# Mutating a nanobody against a DUF1460 protein

The surface this nanobody covers combines the face of a helix with neighbouring loops, offering hydrophobic side chains, polar groups and exposed backbone. It belongs to a DUF1460 domain-containing protein from Pseudomonadota.

Target sequence: MMMLIGAALLTFSGVAAADNGKNLDFYNIEEQQLVDMFAQHQGGTPGQSIKDFSRLFLENPYIANRLVGSSDTQEKLVVDFGELDCFTYLDYVESLRHSTSVHNFIENVMYTRYVNGEVNYLTRKHFFSDWVHGGNKVSDVTHLVGNYVVTAPKILNQKEDGGHYIPGLGVKSRDISYIPGDRVDEDTLSLLEDGDYIGIYTNIAGLDVTHTGIFIRGENGPVLRNASSVSTNMKVVDSPFLEYVKSKPGILVYRATDDNG

Starting nanobody: EVQLVESGGGVVQPGGSLRLSCAASGFTVSDHFLYWYRQAAGIERELIASINGFGDIYYVDSVKGRFTISRDNSENTMYLQMNSLRAEDTGLYYCATWTYSYKIVTTVWGQGTLVTVSS

Every structure and binding effect here is computed, not measured. Residues are numbered sequentially along each chain, not by an antibody scheme. Each mutant is made from, and compared with, the template: the best design so far.

## The helix face and CDR3

Nanobody F33, in CDR1, lies against target E107, Y111 and G117, while W98, in CDR3, covers target H103, I106, E107 and M110. Do F33H and W98N together leave predicted binding unchanged?

Result: No, predicted binding drops sharply. No reliable pose emerges. Smaller, more polar side chains probably cover the helix poorly, though neither mutation is tested alone.

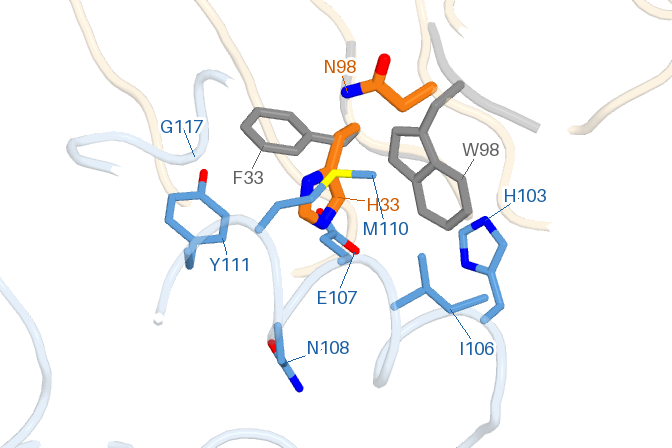
F33H and W98N, overlaid on the template's pose near target I106, E107 and Y111, with old side chains gray, new ones orange and target residues blue. Each close-up shows one of several predicted models, with close polar atoms joined by dashes; the text follows the consensus of the predictions, so the two can differ.

In CDR3, I104 rests on target G21. Does I104P cost us any predicted binding?

Result: Yes, the predicted loss is large, and the nanobody cannot be placed with confidence. Proline restricts the backbone and lacks an amide hydrogen, so it may distort this stretch.

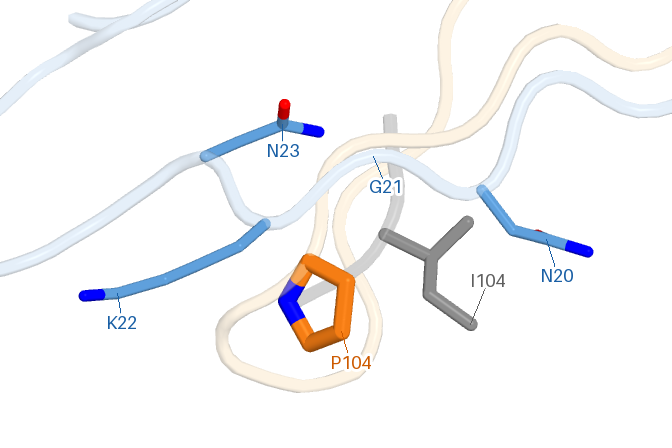
I104P beside target G21, K22 and N23.

Nanobody V105 sits among target L24, L77 and I106. What does V105L do to modelled binding?

Result: It severely impairs modelled binding and leaves the pose uncertain. Leucine is also hydrophobic, so its length or different branching may be the problem.

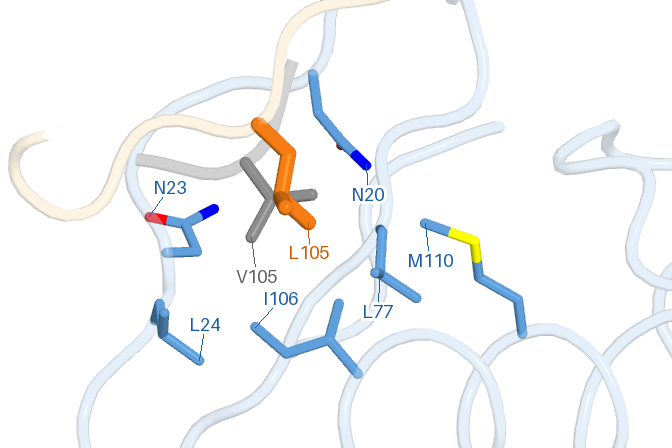
V105L with target L24, L77, I106 and M110.

The template still has F33 against target E107, Y111 and G117. Does F33L leave predicted binding unchanged?

Result: No, predicted binding rises greatly, and this mutant becomes the template. The pose shifts, with L33 touching target E107 and Y111 and making a backbone hydrogen bond to E107. Leucine plausibly lets CDR1 settle against the helix while preserving hydrophobic contact.

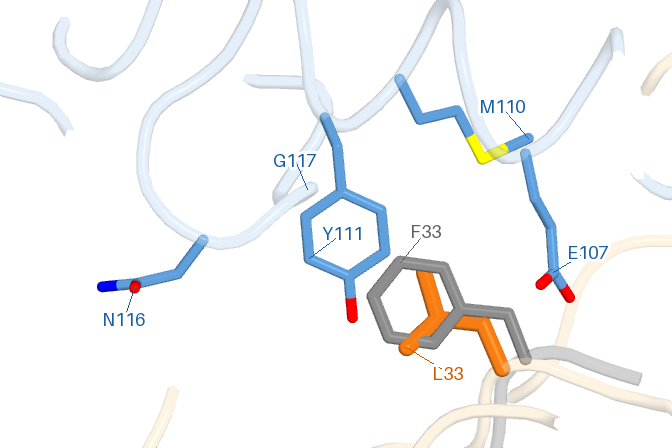
F33L near target E107, Y111 and G117.

## CDR2 and the target's loops

In CDR2, F54 leans on target N104, while S101 in CDR3 has no lasting contact. Do F54D and S101E cost us any predicted binding?

Result: No, they bring a predicted gain, and both join the template. D54 hydrogen-bonds to target N104, and E101 grazes target G21. As the pose shifts, nanobody K103 trades backbone bonds with target N23 and L24 for pairing with V79. A polar partner may suit target N104, but the credit cannot be assigned to either mutation.

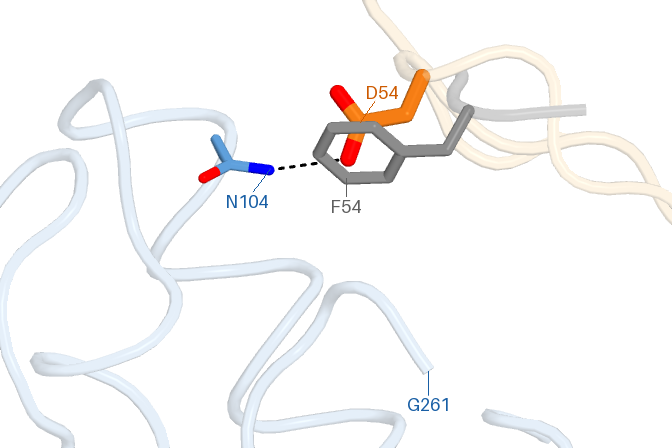
F54D with target N104 and G261.

Nanobody Y58 contacts target N116, and V105 now both touches target L77 and pairs with its backbone. What do Y58S and V105M do to modelled binding?

Result: They greatly weaken modelled binding. In a different pose, S58 hydrogen-bonds to target N116, while M105 meets target L24 and M110 instead of L77. Losing the backbone pairing or the aromatic ring could contribute.

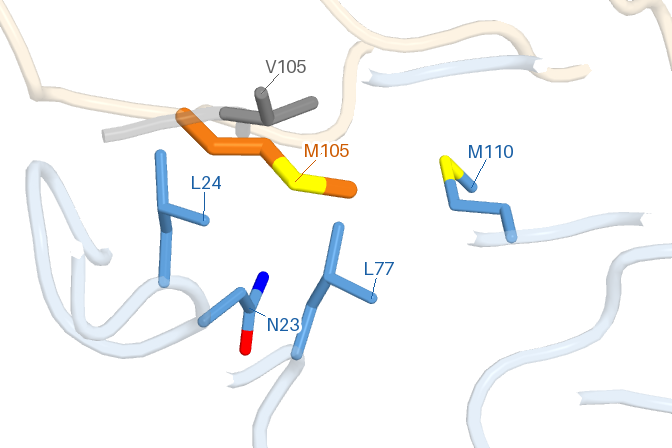
V105M near target L24, L77 and M110, with the template overlaid on the mutant's pose.

Nanobody L33 touches target E107 and Y111, W98 spans the helix and hydrogen-bonds to target E107, V105 pairs with target L77, and T107 has no stable partner. Do L33M, W98Y, V105I and T107R leave predicted binding unchanged?

Result: No, predicted binding falls steeply. M33 keeps leucine's contacts, I105 reaches target N23, L24, L77 and V79, and R107 bonds to the backbone of target V119. However, Y98 touches only target M110 and V119, and in the shifted pose nanobody Y37 and N52 lose hydrogen bonds to target E118 and Y111, respectively. These losses may outweigh the new contacts.

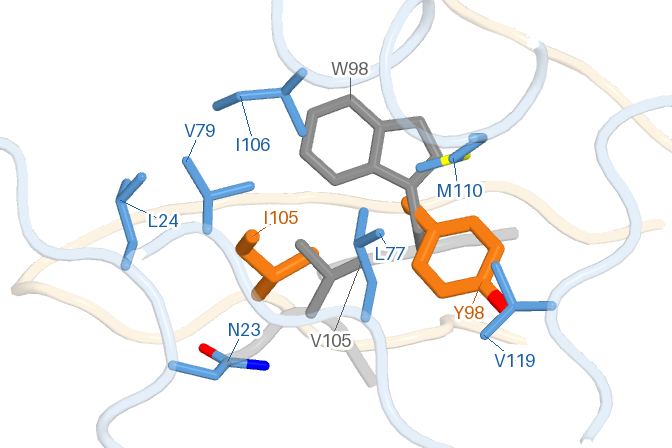
V105I and W98Y among target L24, L77, M110 and V119.

Nanobody K103 pairs with the backbone of target V79 and forms a salt bridge with target D80. Does K103G cost us any predicted binding?

Result: No, predicted binding holds about level, and the template is kept. The pose shifts, and G103 pairs with the backbone of target N23 and L24. That pairing needs no side chain and may offset the lost contacts.

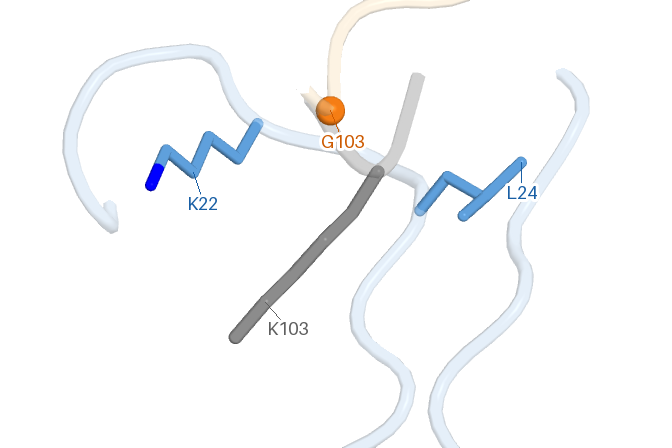
K103G near target K22 and L24, with the template overlaid on the mutant's pose.

## Around target E107 and Y111

Nanobody L33 lies against both residues, its backbone bonded to target E107. What does L33R do to modelled binding?

Result: It badly impairs modelled binding. R33 gains a salt bridge with target E107 and a hydrogen bond to Y111, but the backbone bond disappears and the pose changes. Complementary charge apparently cannot replace leucine's fit.

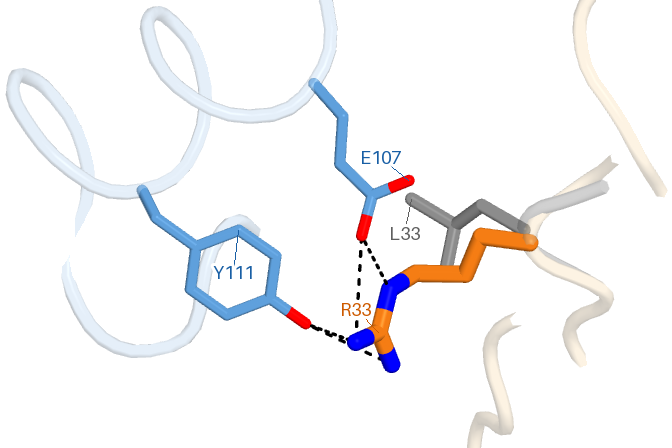
L33R with target E107 and Y111, the template overlaid on the mutant's pose.

In CDR2, N52 touches and hydrogen-bonds to target Y111. Does N52L leave predicted binding unchanged?

Result: No, predicted binding is much weaker. L52 still touches target Y111, but its side chain cannot hydrogen-bond, which likely matters. The bonds from nanobody Y37 to target E118 and from D54 to target N104 also vanish.

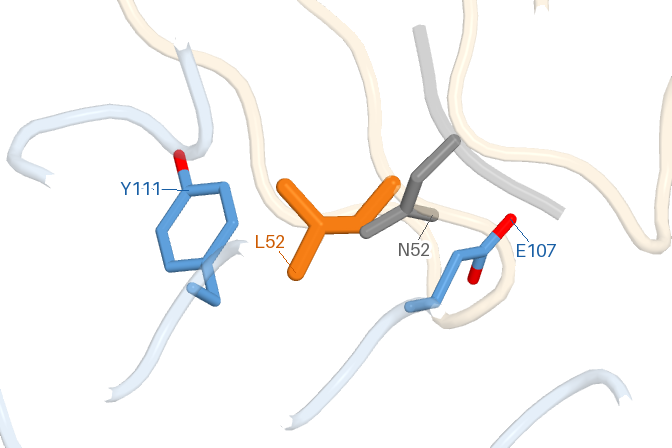
N52L beside target E107 and Y111.

## The CDR3 tip and the interface rim

Nanobody Y100 lies along target K22, N23 and L24 and bonds to the backbone of D25, while K103 engages target V79 and D80. Nanobody Y102 brushes target N23 and D25, and T106 brushes target K76. Do Y100L, Y102S, K103G and T106E cost us any predicted binding?

Result: No, predicted binding improves, making this the template. L100 rests on target L24, and G103 pairs with the backbone of target N23 and L24. S102 and E106 only skim the target, and V105 loses its backbone bond to target L77. Smaller side chains may seat the loop better, although K103G alone is neutral and the other mutations are not isolated.

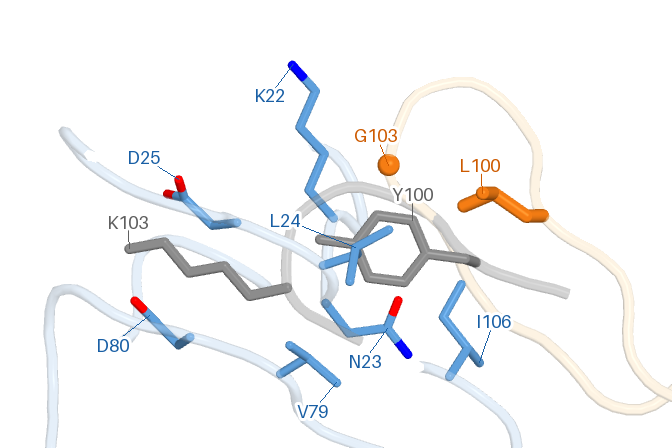
Y100L and K103G with target N23, L24, V79 and D80.

In this template, D54 has lost its hydrogen bond and only grazes target N104. What does D54I do to modelled binding?

Result: It leaves modelled binding essentially unchanged, and D54 stays. I54 is just as loosely associated with target N104, suggesting that this position now contributes little.

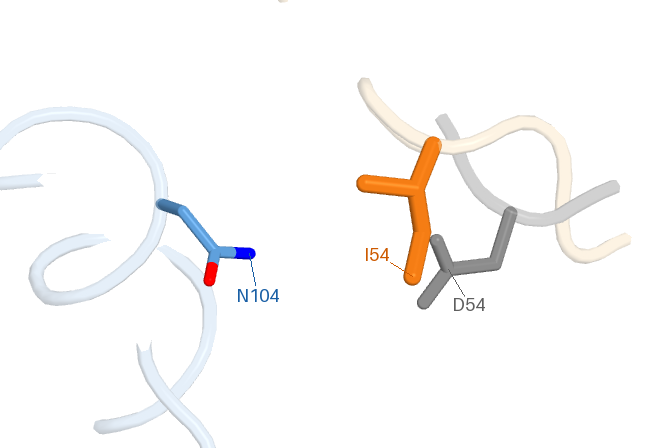
D54I beside target N104.

## CDR1 and the neighbouring binding loops

Nanobody H32 contacts target H103, L33 target E107 and Y111, Y58 target N116, and L100 target L24. Do H32G, L33V, Y58F and L100F leave predicted binding unchanged?

Result: No, predicted binding declines sharply. F58 and F100 keep those partners, but G32 and V33 scarcely reach the helix, and N52 loses its hydrogen bond to target Y111. The shortened CDR1 side chains are a plausible cause.

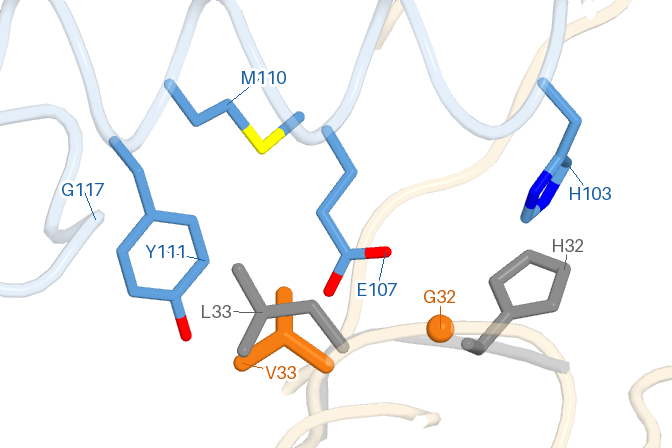
L33V and H32G near target H103, E107 and Y111.

Nanobody S102 makes only glancing contact with target K22. Does S102P cost us any predicted binding?

Result: Yes, a loss is predicted. P102 has no lasting contact, and target L24 now touches nanobody V105 instead of L100. Proline may reshape the turn and so move its neighbours.

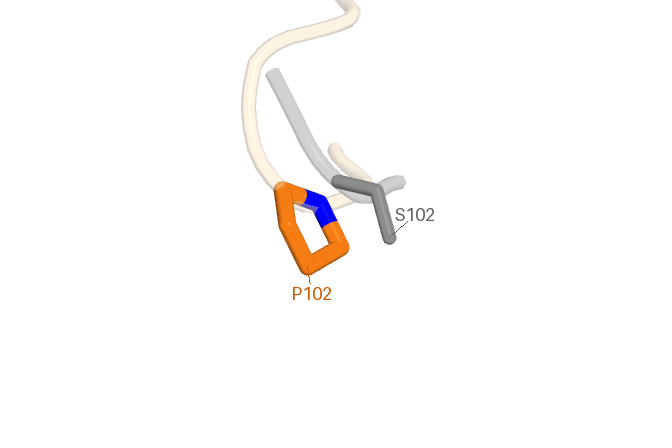
S102P, with no target residue near enough to be drawn.

Nanobody L33 meets target E107 and Y111, Y35 bonds to the backbone of target G117, Y58 touches target N116, and V105 engages target N23 and L77. What do L33F, Y35K, Y58H and V105L do to modelled binding?

Result: They severely impair modelled binding. Without a trustworthy pose, contacts cannot explain why, though phenylalanine at 33 and leucine at 105 are each disfavoured in earlier single-mutation comparisons.

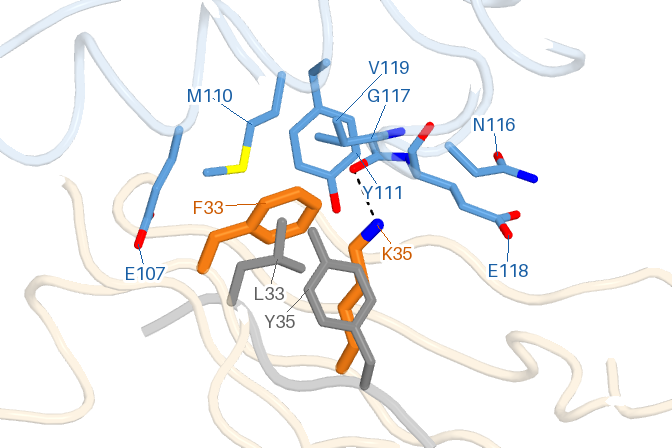
L33F and Y35K near target E107, Y111, G117 and E118.

## The whole interface

The best design carries F33L, F54D, Y100L, S101E, Y102S, K103G and T106E. It has a confidently modelled interface and is predicted to bind far better than the starting nanobody.

Its sequence: EVQLVESGGGVVQPGGSLRLSCAASGFTVSDHLLYWYRQAAGIERELIASINGDGDIYYVDSVKGRFTISRDNSENTMYLQMNSLRAEDTGLYYCATWTLESGIVETVWGQGTLVTVSS

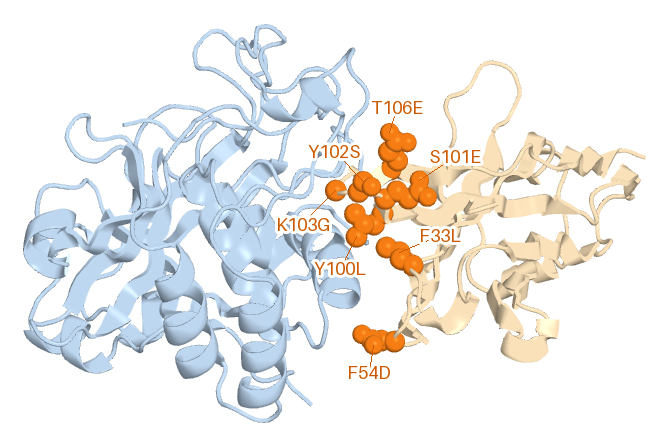
The final complex, with the target pale blue, the nanobody pale orange and side chains that differ from the start as orange spheres.

On the target's helix, the predictions favour a broad tryptophan at nanobody position 98 and leucine at 33, which outperforms both phenylalanine and arginine. They also favour a hydrogen-bonding asparagine at 52, facing target Y111. Nanobody D31 and H32 meet target H103, while Y35, Y37, L47 and Y58 hold the target loop from N116 to E118, although none of these is tested alone.

In CDR3, the predictions favour backbone pairing with target N23 and L24, which glycine at 103 can supply, alongside hydrophobic L100, I104 and a compact V105. Position 54 tolerates either aspartate or isoleucine. They argue against proline at 102 or 104, a longer side chain at 105, and new polar contacts gained at the expense of the fit on the helix.